Side chains at the interface of a nanobody and a DUF3768 protein

A phenylalanine on one of the target's helices is the landmark of this site, with side chains of the starting binder gathered around it. The target is a DUF3768 domain-containing protein from Rhodobacterales, and the binder is a 116-residue nanobody.

Target sequence: MQNTAEVPVDFRTALVDETPESIARFKLVGEQNDRFRNTWGADFTIPGQIVQTNGVAALSFAWQAKIMTTVMQFSEFTEDNDPYLKRDFGAFALTIDGKTEHFLWKVDLYDRDYRYGTDDDANPDVTRRVLTLMLSTDY

Starting binder: QLQLVESGGGLVQAGGSLRLSCTASGSVYIVGWFRQGPGKEREFVAVIDVEDGTTYYVDSVKGRFTISRDNAKNTLYLQMNSLKSEDTAVYYCAAIISPSVFEAYWGKGTRVTVSS

Modelled complex:
């Protein structure tokens, strides 16, 4: 993208009081979130699960396939939806055969047993991701 | 555990054709092909609904690639025609076994190289 001349593409107001170590950790978490989502779980060094709400699961095959590919390729991150550069949430709309539906995806980070939040979010050995696909109304 | 075994990869000249196969050891809900080119992220290619045969393709392969399935053999195919150098990738078979557990099981991949 060539339209970032005024500020760096990775500038975030939320980060102005963070230490360089914290910012480096956020960026590492974001890279791991990307690898999990972009590969749809194929990168086994970033373990996790991918789930969909009952609302999404009830949609036709065409909707589910389009949701999956849209989420895999999602790149519309802004200061509003991604204040810490973690790329763990997105919203989008899809239109199929004249019908428009609105969706969200999010990545949550858990411990190895998926029971509690992770103790060390940048460490994939102790972290398990859950990517959830949902209708906007499921949130 | 679901097992997916791919075959059919190889070296082919641009403009040529190749057919990939993937055999699944158990029941699948959605099954399809992904690919990962050199230095690129893994990308979606094509999927087929096991029950009704409905297909969906990425735009870059529409009209050139055909996904199909032989239910009796529990085997998925990808017919790749009019191959281009940008189709060079490791091709992975992937399957989702239920609507509620939506992560994919993956094969180990089969390499396709399209030479100019």
């Amino acid at each position: 993208m060539q339209n970032t001349a005024e500020v760096p593409v990775d500038f975030r107001t939320a980060l102005v009081d963070e230490t360089p170590e914290s910012i480096a950790r956020f960026k590492l978490v974001g890279e791991q979130n990307d690898r999990f989502r972009n590969t749809w779980g194929a990168d086994f060094t970033i373990p996790g699960q991918i789930v969909q709400t009952n609302g999404v699961a009830a949609l036709s095959f065409a909707w589910q396939a389009k949701i999956m590919t849209t989420v895999m390729q999602f790149s519309e991150f802004t200061e509003d939806n991604d204040p810490y550069l973690k790329r763990d949430f997105g919203a989008f709309a899809l239109t199929i055969d004249g019908k428009t539906e609105h969706f969200l995806w999010k990545v949550d980070l858990y411990d190895r047993d998926y029971r509690y939040g992770t103790d060390d979010d940048a460490n994939p050995d102790v972290t398990r991701r859950v990517l959830t696909l949902m209708l906007s109304t499921d949130y | 555990q679901l097992q997916l075994v791919e075959s059919g990869g190889g070296l082919v000249q641009a403009g040529g054709s190749l057919r990939l196969s993937c055999t699944a050891s158990g029941s699948v809900y959605i099954v399809g092909w992904f690919r990962q080119g050199p230095g690129k992220e893994r990308e979606f290619v094509a999927v087929i609904d096991v029950e009704d045969g409905t297909t969906y393709y990425v735009d870059s392969v529409k009209g050139r690639f055909t996904i199909s399935r032989d239910n009796a053999k529990n085997t998925l195919y990808l017919q790749m025609n009019s191959l281009k150098s940008e189709d060079t990738a490791v091709y992975y078979c992937a399957a989702i076994i239920s609507p509620s557990v939506f992560e994919a099981y993956w094969g180990k991949g089969t390499r396709v190289t399209v030479s100019s």

All structures here are computed, and the effect of each edit is inferred from those predictions rather than measured. Numbering runs sequentially along each chain, not by an antibody scheme.

At the start, binder residues I30, V47, D49 and T54 surround that phenylalanine, F61. Binder Y56 lies against target A65 and K66, while binder F102 meets target W40, L133 and the strand from I50 to Q52. Each mutant is made from, and compared with, the best design so far, called the reference.

What is the expected effect of S98L on binding? It is expected to diminish binding greatly, so the starting design remains the reference. Binder S98 has no consistent contact with the target, yet with leucine there the nanobody cannot be placed reliably. The larger side chain may disturb its own loop, though the contacts do not show why.

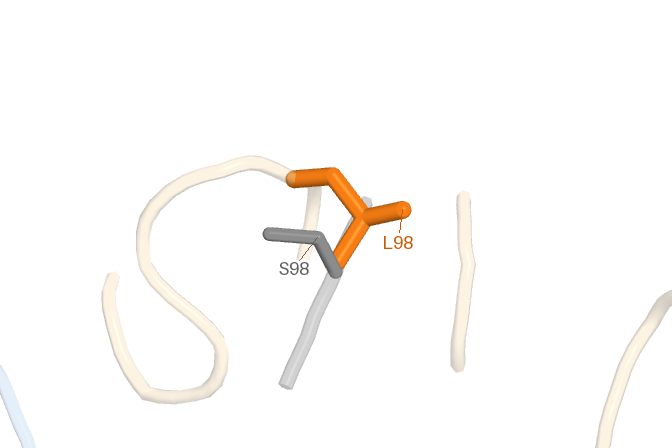
S98L, with the old side chain gray and the new one orange; target residues are blue in close-ups, but none is near enough to appear here. Here and below, any dashes link polar atoms that lie close in one sampled model; only those that persist from model to model count as bonds in the text.

Is there any binding benefit from D49V? Yes, there is a predicted benefit, and this mutant becomes the reference. Both side chains rest against target F61, but nonpolar valine probably suits an aromatic face better than a charged carboxylate does. The pose also shifts: binder I30 reaches target A65, binder T54 meets target A62, and binder Y56 hydrogen-bonds to the backbone of that same A62.

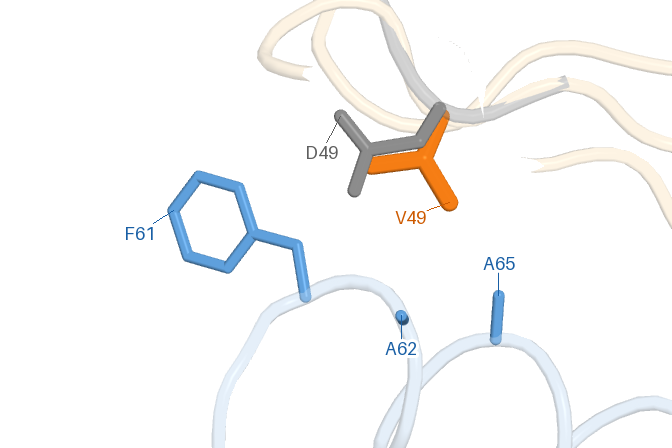
D49V beside target F61, A62 and A65, with the old binder laid onto the new pose.

Does F102I make the binder–target association less stable? Yes, the modelled association becomes less stable, and the edit is dropped. The phenylalanine touches target W40, Q52, Q64, M68 and L133. Isoleucine keeps the backbone hydrogen bond to W40 but lies against target I50 and V51 instead. In this reference, the ring's longer reach seems to be useful.

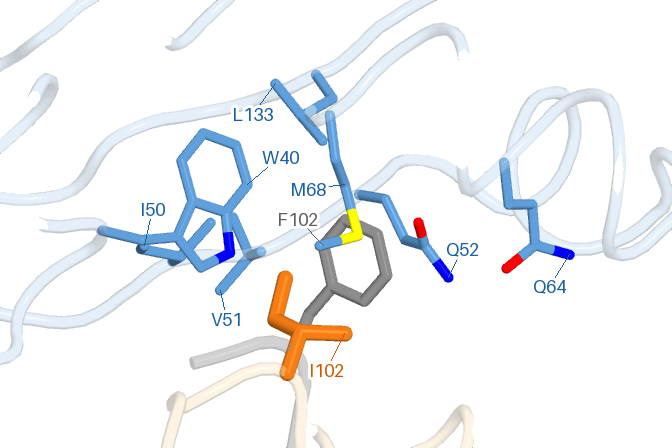
F102I among target W40, I50, V51, Q52, Q64, M68 and L133.

How would you characterise the impact of S100L on the bound state? The computed bound state is about as stable as before, so the reference stands. Neither serine nor leucine engages the target consistently here, and the added hydrophobic surface apparently finds nothing to cover.

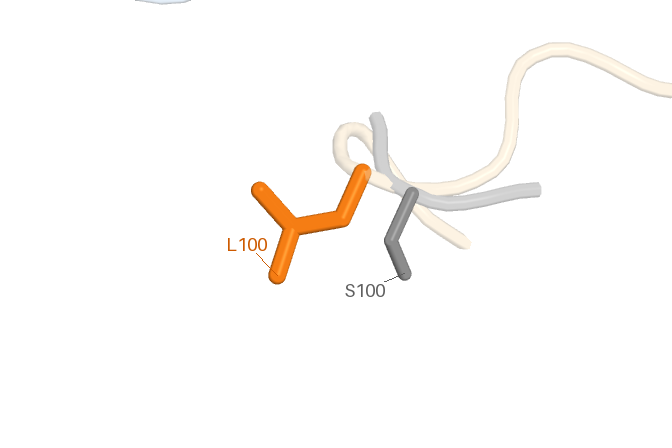
S100L, with no target residue near enough to be drawn.

Should you expect E51V to boost binding? No, expect a steep decline, and the reference keeps its glutamate. Binder E51 only grazes target F61, but the valine mutant has no dependable bound arrangement. So faint a contact does not explain the loss; the charge or the local backbone shape may matter.

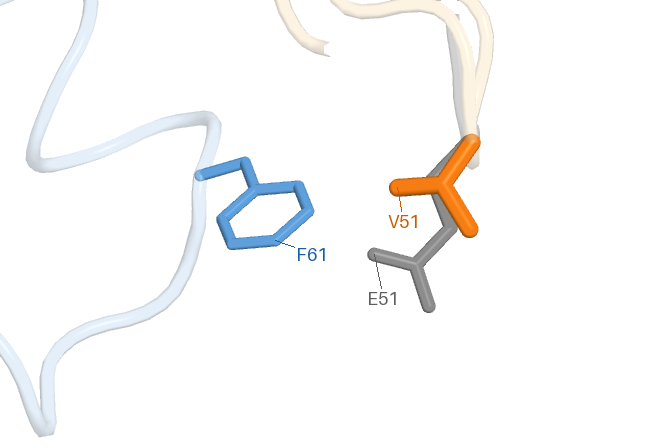
E51V near target F61, with the mutant laid onto the earlier design's pose.

Does Y29D make this nanobody a weaker binder? It is in fact predicted to be stronger, and the edit is carried forward. Aspartate sits against target F61 just as tyrosine does. Elsewhere, binder R42 gains contact with target T39, and binder S98 with F61. A shorter side chain may let neighbouring loops settle closer, although size need not be the whole reason.

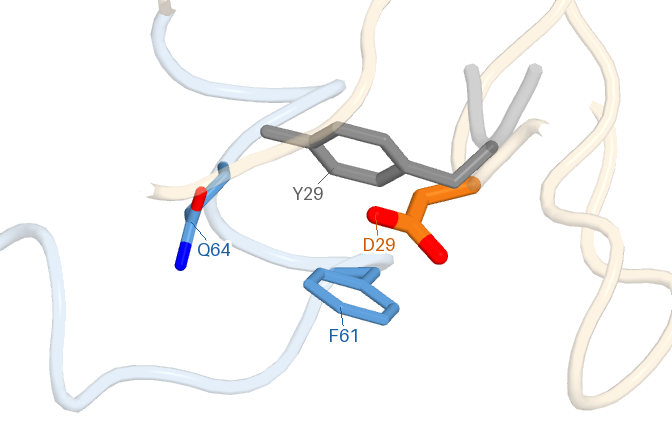
Y29D with target F61 and Q64.

What effect on binding is expected from Y56L? Binding is expected to diminish, so tyrosine stays. Leucine still leans on target A65 and K66, but loses both the packing against target A62 and the hydrogen bond to its backbone. Tyrosine probably suits this helix because it offers a broad ring together with a hydroxyl group.

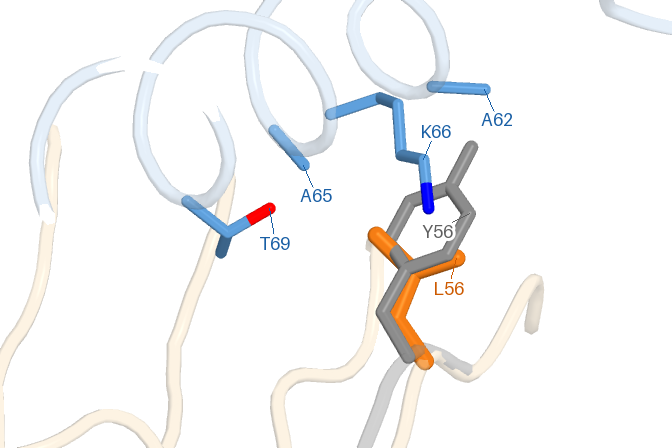
Y56L with target A62, A65, K66 and T69.

Does P99G bring any binding benefit? Yes, a benefit is predicted, and the mutant takes over as the reference. Proline only brushes target Q52 and A57, whereas glycine makes a backbone hydrogen bond to Q52. Binder S100 now pairs its backbone with that of Q52, and binder E103 gains contact with target Q49. Removing proline's ring frees an amide hydrogen and loosens the chain, which plausibly helps the loop align with the target strand.

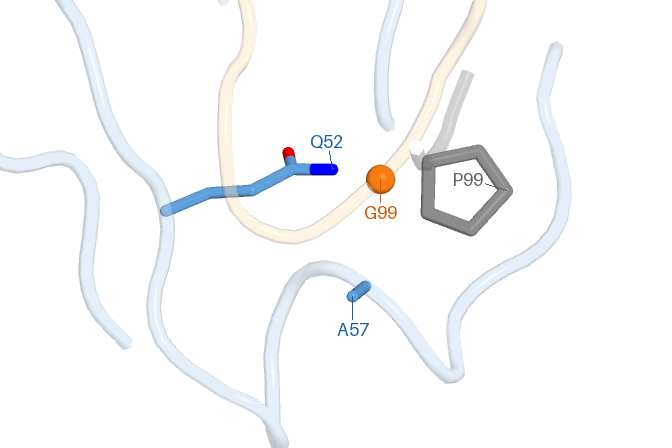
P99G with target Q52 and A57.

In this updated reference, does F102I make the association less stable? No, predicted stability is about the same, and phenylalanine is retained. Isoleucine preserves the backbone pairing with target I50 and touches I50 and Q52, while giving up target W40, Q64, M68 and L133. Binder V101 picks up target V51, and binder E103 loses its packing against target Q49 and I50. The same edit is harmful before Y29D/P99G, so the added backbone bonds may make the loop less dependent on the ring.

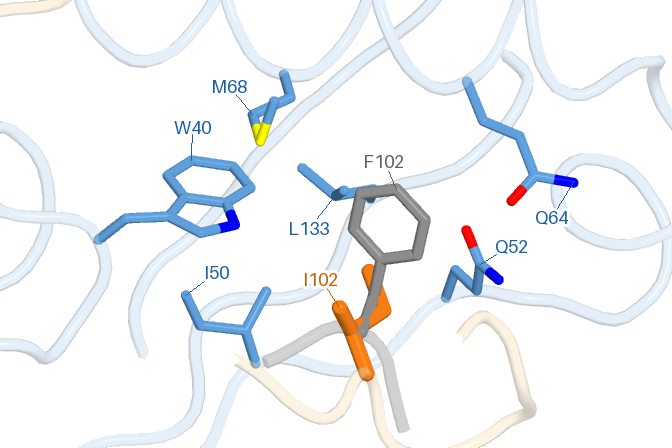
F102I with target W40, I50, Q52, Q64, M68 and L133.

What does I96P do to the bound state? The modelled bound state is strongly destabilised, and the edit is discarded. Proline still touches target M68, as isoleucine does, but other contacts disappear: binder I30 leaves target Q64, binder V47 leaves target T69, and binder S98 loses its hydrogen bond to target Q52. Such scattered losses suggest that proline distorts the backbone supporting the binding loop.

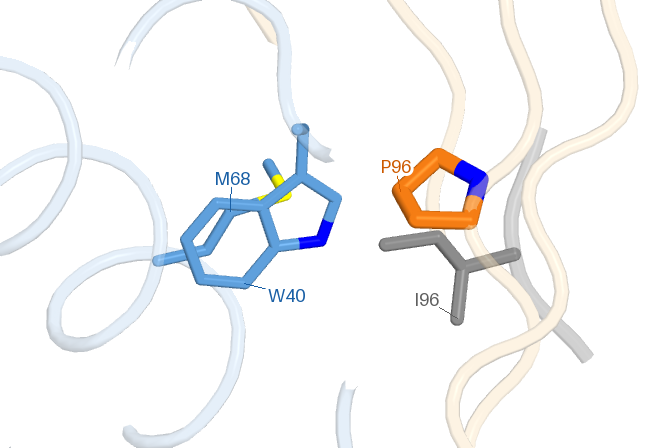
I96P with target W40 and M68.

Is S100Y likely to boost binding? No, expect essentially no change, and serine remains. The backbone pairing with target Q52 survives, and the tyrosine adds contact with target V51 to no evident advantage. Taken with S100L, this suggests that the side chain here matters little.

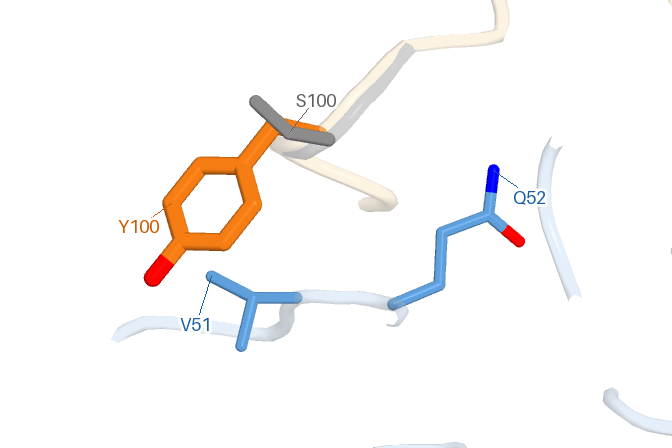
S100Y with target V51 and Q52.

Would D29S leave the nanobody a weaker binder? Yes, it is predicted to be weaker, so the reference is unchanged. Serine maintains the contact with target F61, while binder E103 slips away from target Q49. Being small and polar is apparently not enough to replace aspartate.

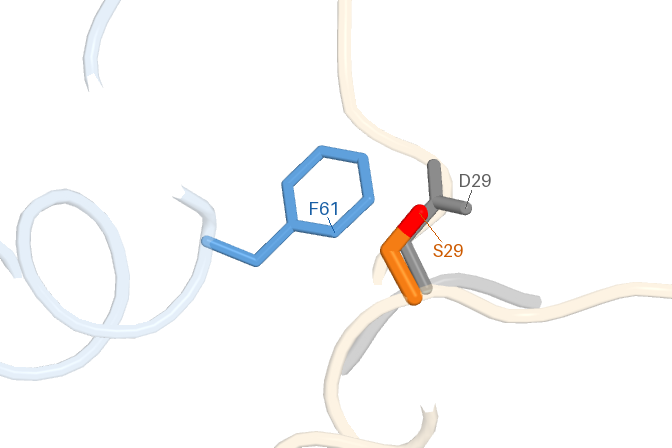
D29S beside target F61.

How is D29A expected to affect binding? It is expected to reduce binding, and aspartate is kept. Alanine also touches target F61, and binder E103 again loses target Q49. Aspartate thus outperforms tyrosine, serine and alanine, which points to a role for its carboxylate, though no contact identifies a partner for the charge.

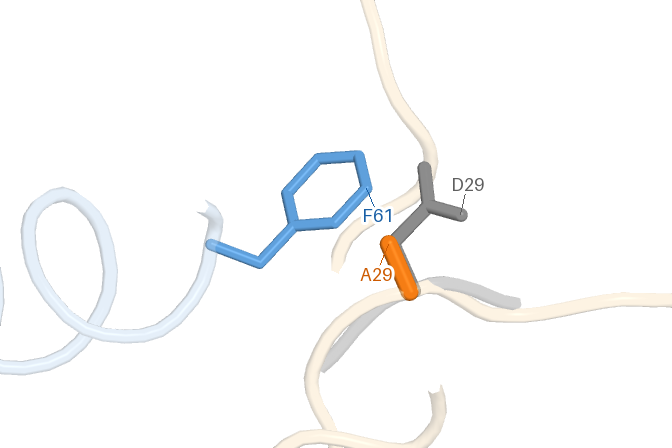
D29A beside target F61.

Is any binding benefit gained from E103N? Neither benefit nor harm is predicted, and the reference holds. Like glutamate, asparagine lies against target Q49 and I50 and hydrogen-bonds to the I50 backbone, so the negative charge seems dispensable. Binder V47 loses contact with target T69 at no apparent cost.

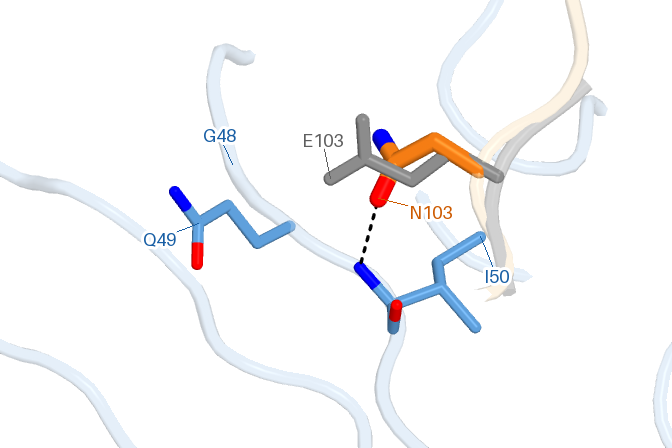
E103N with target G48, Q49 and I50.

Is the association less stable with A104T? No, the computed association becomes more stable, and the edit is adopted. Alanine scarcely reaches target W40, whereas threonine both presses against it and hydrogen-bonds to it. A methyl and a hydroxyl plausibly match tryptophan's mix of nonpolar ring and polar groups. Binder F34 also gains W40, and binder V101 and F102 gain target V51. In exchange, binder I30 loses target F61 and Q64, and binder V47 loses target T69.

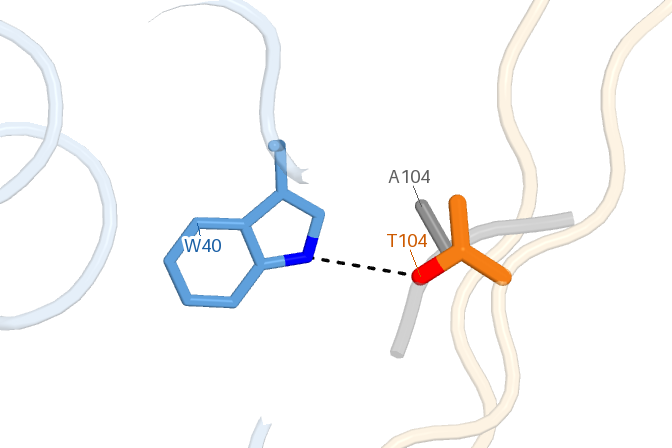
A104T beside target W40.

The best design overall carries Y29D/D49V/P99G/A104T. It is predicted to bind far better than the starting nanobody, and its interface is modelled with confidence.

Final binder: QLQLVESGGGLVQAGGSLRLSCTASGSVDIVGWFRQGPGKEREFVAVIVVEDGTTYYVDSVKGRFTISRDNAKNTLYLQMNSLKSEDTAVYYCAAIISGSVFETYWGKGTRVTVSS

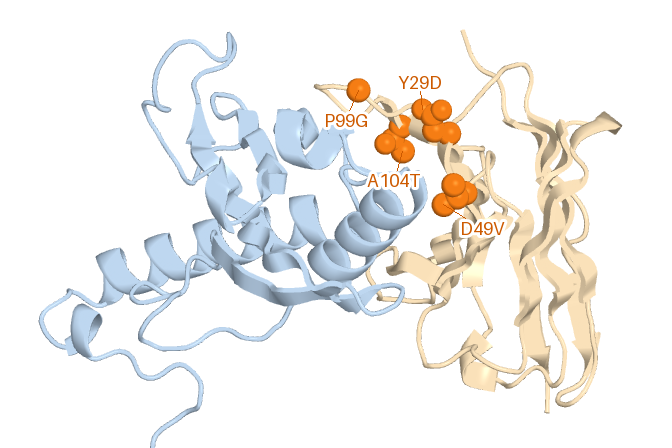
The whole final complex, with the target pale blue, the binder pale orange and the side chains that differ from the start shown as orange spheres.

Around target F61, the predictions favor a nonpolar valine at binder position 49, with aspartate at 29 and glutamate at 51, so hydrophobicity is not rewarded everywhere near that ring. Along the same helix, they favor tyrosine at binder position 56, which combines packing with a hydrogen bond to the target backbone. At target W40, threonine at binder position 104 likewise provides both packing and a hydrogen bond.

Along the target strand from Q49 to Q52, the predictions favor a binder loop that bonds through its backbone, with glycine at 99. Phenylalanine is the safer choice at binder position 102, since isoleucine matches it only in the later background, while positions 100 and 103 tolerate the replacements tried. The binder edits to avoid most are leucine at 98, valine at 51 and proline at 96, each of which brings a large predicted loss of binding.